Q: The target is a bacterial DUF1905 domain-containing protein: MDEYERKIKAKVWLYPGPSPWYFITIPEKNSLEIKKKFGAFHRGWGSIPVRIRLGLTNWDTSIFWEKKGTYILPIKKSVRASEKITSGDTVSFTMTIQNIV

The starting nanobody, numbered sequentially, is: QVQLQESGGGLVQAGGSLRLSCTASGRTFTIENMGWFRQAPGKEREFVATVAVIIDSTDYADSVKGRFTISRDNAKNTVYLQMNSLKPEDTAVYYCAARVRPRAGTIEVSDYWGQGTQVTVSS

Computed backbone of the complex, before any changes:
């Protein structure tokens, strides 16, 4: 069972655009590892399906490649409410990506 | 189920322009990406352009960067591909595609494809 799993500590930020979203920037080192390992399998979509474990919450989402050269992880409202997360908080979570052929 | 309807293909001379459009319809799950792929005769289907819906971020195949632009309208679920400076190498069937997460609690996503629209670029 080949999986990419990493524990990540990073800051939550608010994207204030027309439809504001809360994100975590995946650190550059992890982002480059993920791009190298999984980018070809998801070429064209710019997104990688991931499973997140943060505190007591598990959920499935995607991380998205942005032009700055890192992946960003959206954090949905239900998770932010359950885990009491707001902009500026530093969180630790486990991110799992399954190998996909 | 998501249904994708393309339009805008046709015949154009090299150096010309075309604009493709694609509208997604049906029961909506979370659409994570919409994009365009193309397939020339005898070749594998290849990526052309995508937009990640949440962050409105775009990406392009190297062969079309600077010439093609993907965009979405304000109504959403419609994506466009503006193709400028067309070359004979751009001749292909162009497919609209959407990547959808069908339900919460699963890591897997599903890809939906349109029927394709022919683009032919004459020299």
């Amino acid at each position: 069972m080949d999986e990419y799993e990493r524990k990540i500590k990073a800051k939550v930020w608010l994207y204030p655009g027309p439809s504001p979203w809360y994100f975590i920037t995946i650190p550059e080192k992890n982002s480059l590892e993920i791009k190298k390992k999984f980018g070809a399998f998801h070429r064209g979509w710019g997104s990688i399906p991931v499973r997140i474990r943060l505190g007591l919450t598990n959920w499935d989402t995607s991380i998205f490649w942005e032009k700055k050269g890192t992946y960003i992880l959206p954090i949905k409202k239900s998770v932010r409410a359950s885990e009491k997360i707001t902009s500026g908080d530093t969180v630790s979570f486990t991110m799992t990506i399954q190998n996909i052929v | 189920q998501v249904q994708l309807q393309e339009s805008g293909g046709g015949l154009v001379q090299a150096g010309g322009s075309l604009r493709l459009s694609c509208t997604a319809s049906g029961r909506t799950f979370t659409i994570e990406n919409m994009g365009w792929f193309r397939q020339a005769p005898g070749k594998e289907r290849e990526f052309v352009a995508t937009v990640a819906v949440i962050i409105d971020s775009t990406d392009y195949a190297d062969s079309v960067k600077g010439r093609f632009t993907i965009s979405r309208d304000n109504a959403k679920n419609t994506v466009y591909l503006q193709m400028n400076s067309l070359k004979p190498e751009d001749t292909a069937v162009y497919y609209c595609a959407a990547r959808v997460r069908p339900r919460a609690g699963t890591i897997e996503v599903s890809d939906y494809w349109g029927q394709g629209t022919q683009v032919t670029v004459s020299s």

All structures and effects here are computed predictions, and none is confirmed by experiment.

The first candidate makes N33→R in CDR1 and R99→L in CDR3. Both original residues lie against target W45; N33 hydrogen-bonds to its backbone and to target S47, and R99 to target H42. What happens?

A: The pair is predicted to weaken binding sharply, leaving no reliable binding mode. Lost hydrogen bonds may be responsible, though neither mutation is tested alone.

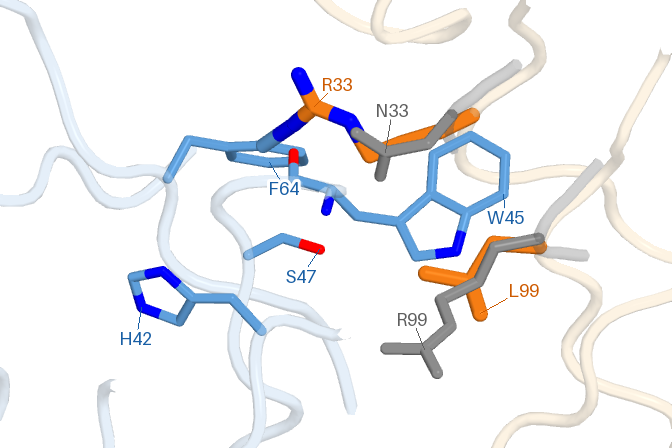
N33→R and R99→L near target H42, W45, S47 and F64, with old side chains gray, new ones orange and target residues blue. The close-ups each come from a single predicted structure, whose polar contacts are dashed; the discussion ignores those that don't recur across predictions.

Q: What about R101→L with I107→T in CDR3? R101 hydrogen-bonds to target S62 and the T61 backbone. I107 touches target P49, V50 and D60, with a backbone hydrogen bond to D60.

A: Binding is predicted to weaken, and the pose becomes uncertain. Leucine cannot make arginine's side-chain hydrogen bonds, and threonine offers less nonpolar surface, so either could matter.

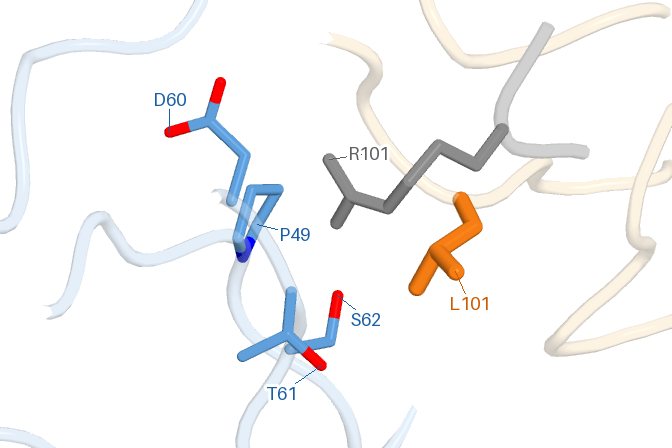
R101→L beside target P49, D60, T61 and S62.

Q: In CDR2, I54 nestles against target W21, F23 and F64. How does I54→F fare?

A: It is predicted to weaken binding. F54 keeps W21 and F64 but loses F23, while binder I55 loses F64. A rigid ring probably fits this aromatic patch less well than a branched chain.

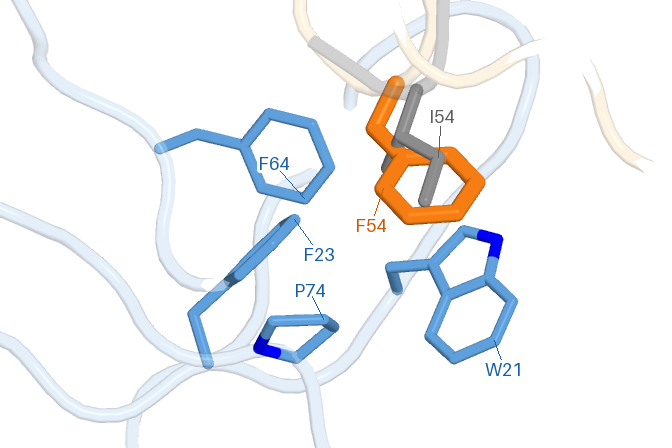
I54→F among target W21, F23, F64 and P74.

Q: Next are T106→R and D111→L in CDR3. T106 grazes target D60, and D111 rests on target W45.

A: Predicted binding weakens greatly, with no dependable pose. Leucine beside tryptophan sounds favorable, but the aspartate might help shape the loop. The two effects cannot be separated.

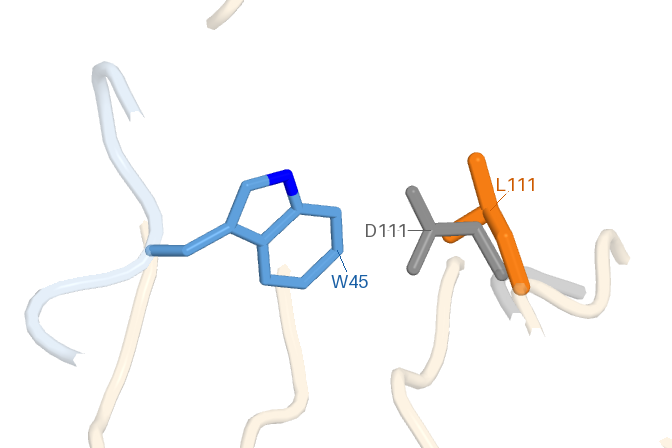
D111→L beside target W45.

Q: Suppose R101→L comes with G105→A, changing the arginine that bonds to target T61 and S62 and a CDR3 glycine that brushes target D60.

A: This is predicted to weaken binding severely, and no convincing complex emerges. Both candidates lacking R101 suffer, suggesting its hydrogen bonds matter, although alanine could also restrict the loop.

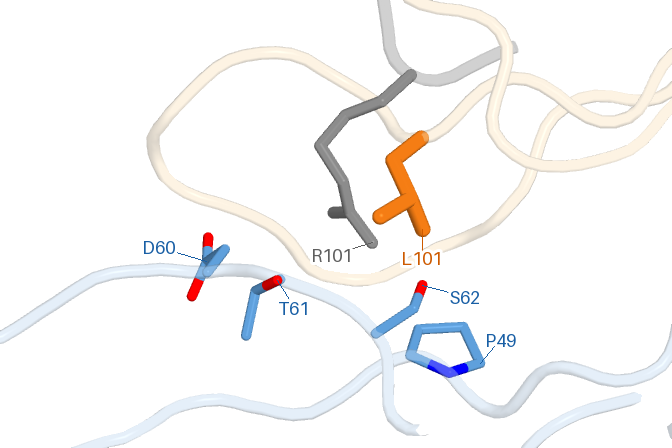
R101→L with target P49, D60, T61 and S62.

Q: And I107→R with D111→M? The isoleucine covers target P49, V50 and D60, and the aspartate meets target W45.

A: Weaker binding is predicted, without a trustworthy pose. Putting a charge on the largely nonpolar P49 and V50 surface may be costly, but methionine could contribute too.

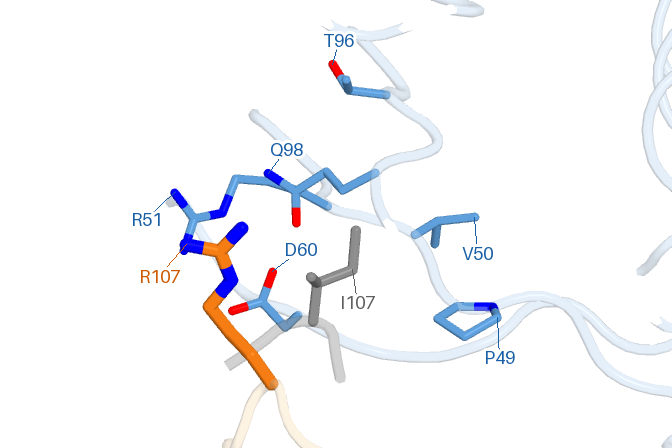
I107→R near target P49, V50, R51, D60, T96 and Q98.

Q: Another CDR3 candidate pairs V109→L with D111→G, where valine touches target P49 and aspartate touches target W45.

A: These are predicted to weaken binding. L109 still reaches P49, but G111 has no stable contact, and binder E32 loses target F64. Binder R99 gains hydrogen bonds to target S47, apparently too little to compensate.

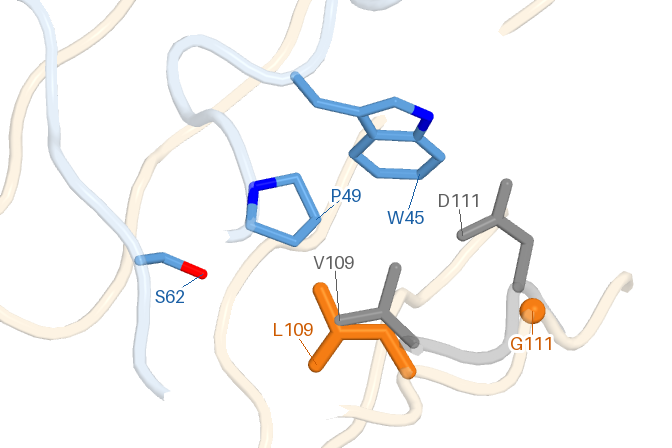
V109→L and D111→G with target W45, P49 and S62.

Q: What do A52→L and I54→L do in CDR2? A52 touches target F64, and I54 touches target W21, F23 and F64.

A: Together they are predicted to strengthen binding, giving the best design so far, and both are kept. L52 covers F64, while L54 holds W21 and F23 and trades F64 for target P74. Binder I55 shifts from target F64 and I72 to Y15. The leucines plausibly share this hydrophobic surface more effectively.

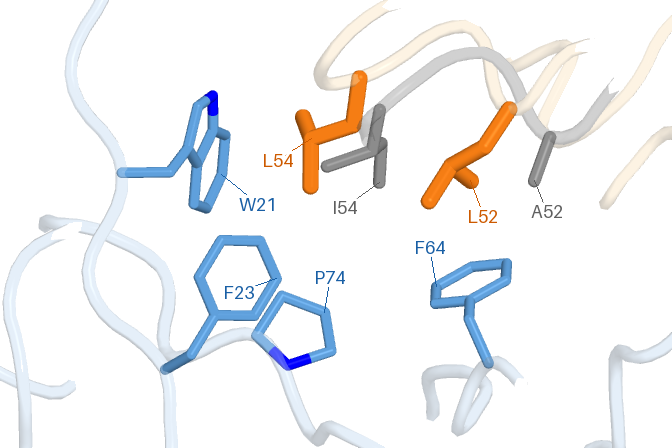
A52→L and I54→L against target W21, F23, F64 and P74.

Q: From there, what of L54→S, at the leucine touching target W21, F23 and P74?

A: Serine is predicted to weaken binding. Only the W21 contact survives, so a small polar residue probably leaves the patch underfilled.

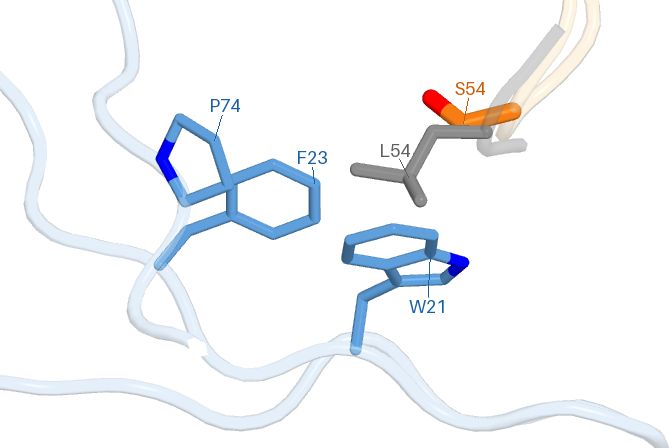
L54→S beside target W21, F23 and P74.

Q: Consider D59→W in CDR2 with V109→N. D59 only skims target K67, and V109 sits on target P49.

A: The prediction is weaker binding. W59 hydrogen-bonds to the target's G44 backbone and touches W45, G46 and W65. However, N109 loses its hold, binder L54 leaves target P74, and binder R101 leaves target T61. Those losses seem to outweigh the added surface.

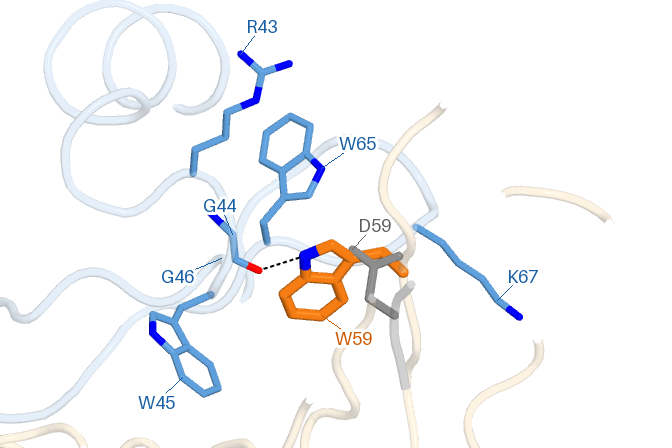
D59→W near target R43, G44, W45, G46, W65 and K67.

Q: How about I55→F with I107→R? I55 touches target Y15 and F23, while I107 touches target P49 and V50 and bonds through its backbone to D60.

A: This candidate is predicted to weaken binding. F55 exchanges Y15 for target I72, and binder D111 loses target W45. R107 touches D60 and hydrogen-bonds to target Q98, but abandons P49 and V50 and approaches target R51, where the positive charges may repel.

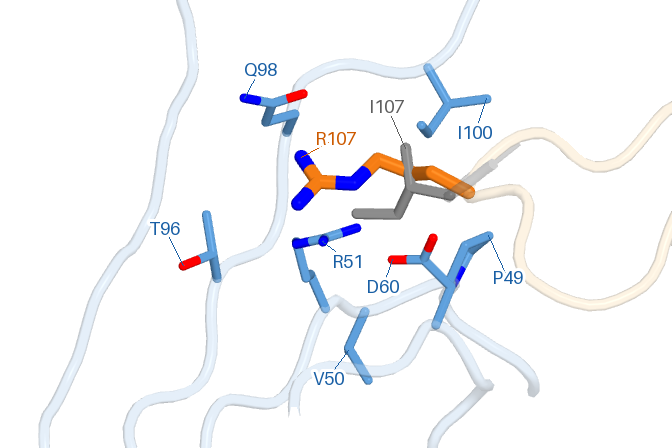
I107→R with target P49, V50, R51, D60, T96, Q98 and I100.

Q: In the best design so far, N33 simply leans on target W45. What follows from N33→Y?

A: Tyrosine is predicted to strengthen binding and is carried forward. It contacts target W45, G46, S47 and F64 and hydrogen-bonds to the G46 backbone, probably benefiting from both a broad ring and a polar tip. Binder E32 gains a hydrogen bond to S47, and binder D59 a salt bridge to target K67. These gains appear to outweigh binder K65 nearing K67, binder F47 leaving target G44, and binder D111 leaving W45.

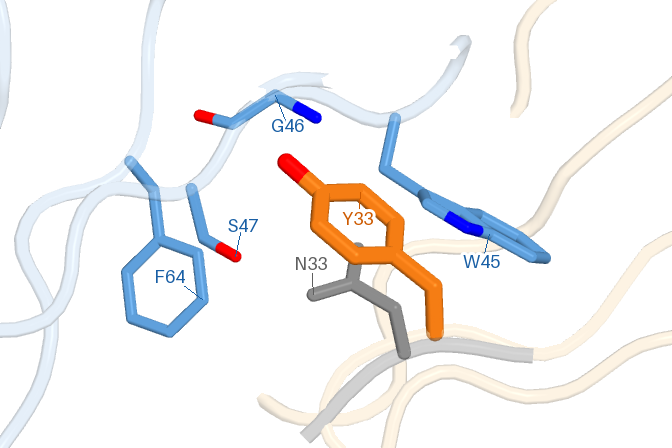
N33→Y among target W45, G46, S47 and F64.

Q: L52 lies against target F64. What is the effect of L52→D?

A: It is predicted to weaken binding drastically, and no pose is credible. Burying a carboxylate against phenylalanine would likely strip away its water without supplying a polar partner.

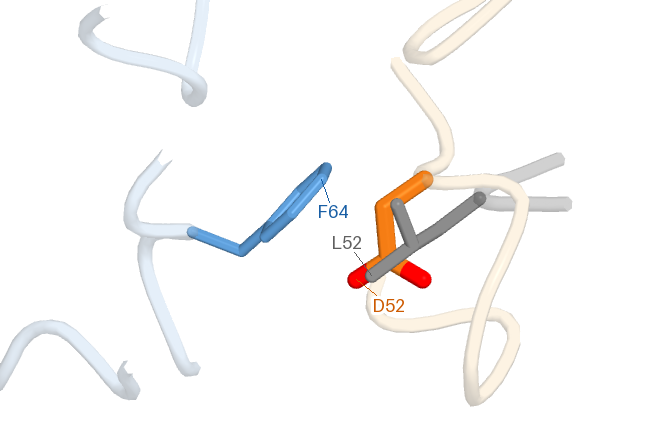
L52→D beside target F64.

Q: Take Y33→T with I55→M. Y33 spans target W45, G46, S47 and F64, and I55 meets target Y15 and F23.

A: Predicted binding becomes much weaker. T33 touches only W45, and the binder's E32 bond to S47 and D59 salt bridge disappear, though its F47 and D111 contacts return. M55 keeps both partners and adds target I72, so losing tyrosine is the likelier cause.

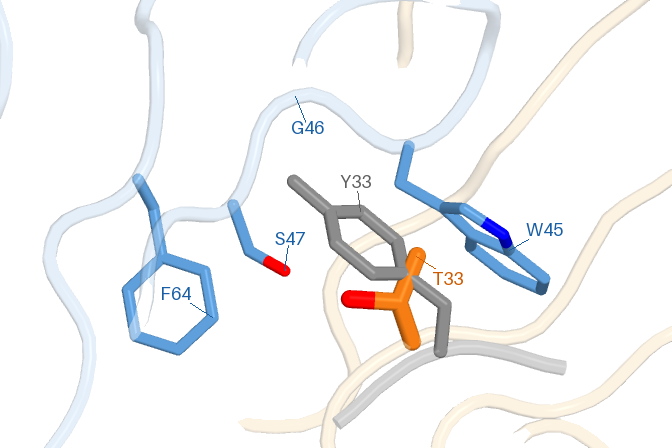
Y33→T with target W45, G46, S47 and F64.

Q: What about T50→Y in CDR2 with V109→P? T50 sits against target W45, and V109 now just grazes target P49 and S62.

A: They are predicted to weaken binding substantially, leaving the placement unresolved. Tyrosine might crowd W45, or proline might distort CDR3.

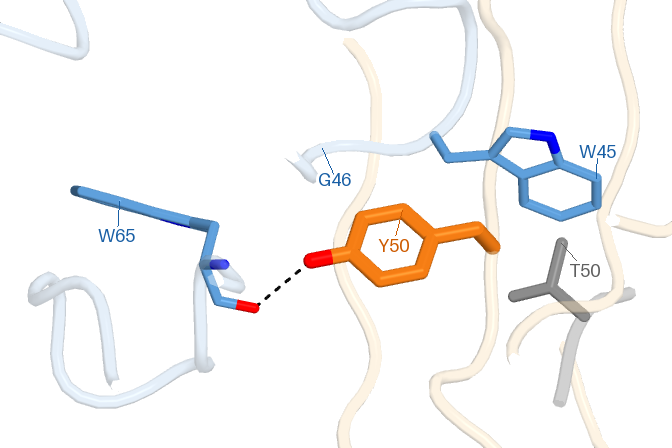
T50→Y near target W45, G46 and W65.

Q: G105→D and E108→N change two CDR3 residues with no consistent target contact in the best design so far. How do they fare?

A: The pair is predicted to strengthen binding, and both are retained. Neither new residue contacts the target steadily, though binder I107 now reaches target R51. The contacts do not really explain the gain; a change in loop shape is possible.

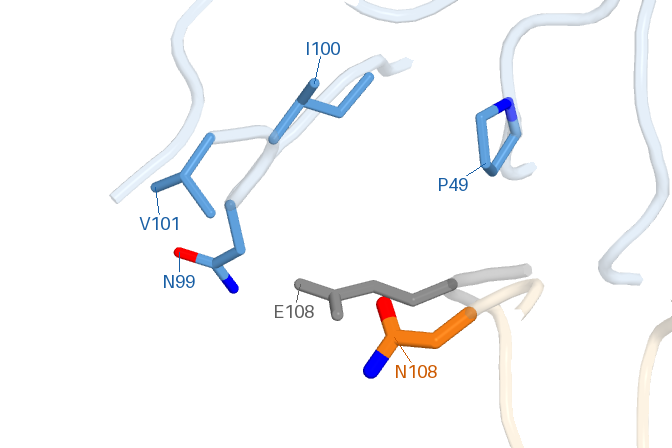
E108→N with target P49, N99, I100 and V101.

Q: And L52→Q, replacing the leucine on target F64 with a neutral amide?

A: Glutamine is predicted to weaken binding markedly, although it still touches F64. Together with the aspartate result, this suggests that the site disfavors polarity even without a charge.

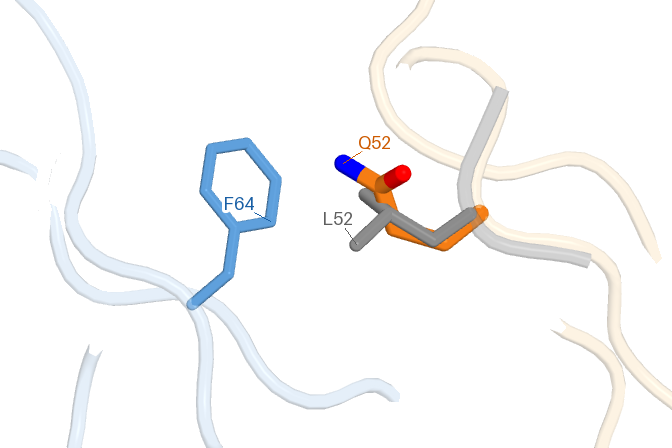
L52→Q against target F64.

Q: Which design comes out best overall?

A: The one carrying N33→Y, A52→L, I54→L, G105→D and E108→N. It has a confidently modelled interface and is predicted to bind far more strongly than the starting nanobody.

Its sequence is: QVQLQESGGGLVQAGGSLRLSCTASGRTFTIEYMGWFRQAPGKEREFVATVLVLIDSTDYADSVKGRFTISRDNAKNTVYLQMNSLKPEDTAVYYCAARVRPRADTINVSDYWGQGTQVTVSS

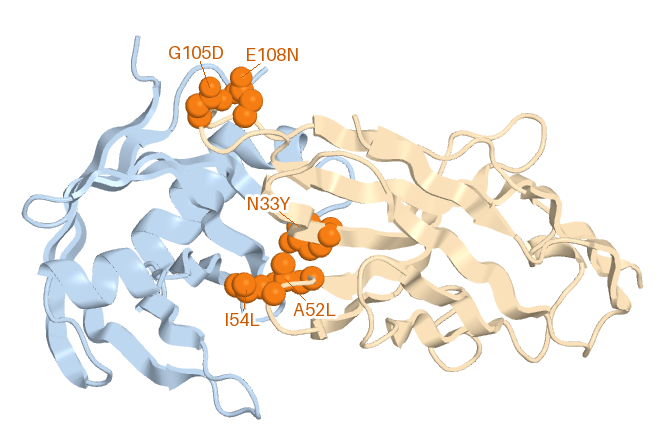
The final complex, with the target pale blue, the binder pale orange and side chains that differ from the start as orange spheres.

Q: What does this target want from a binder?

A: The predictions favor covering its aromatic residues with well-fitted side chains. Binder Y33 bridges target W45 and F64, while binder F37, T50, A97 and R99 also surround W45. Branched, nonpolar L52, L54 and I55 suit the target patch of Y15, W21, F23, F64 and P74.

Around that core, the favored binder keeps hydrogen bonds from E32, R99 and R101 to target S47, T61 and S62, and from D111 to W45. It also retains D59 opposite target K67, and nonpolar I107 and V109 over target P49. Evidence for these positions comes from contacts and paired mutations, so it is less direct, and D105 and N108 are supported only together.

The predictions argue most clearly against polar residues at binder position 52 and against serine or phenylalanine at 54. More tentatively, they disfavor shrinking Y33, placing arginine at 107 near target R51, and replacing R101 or D111.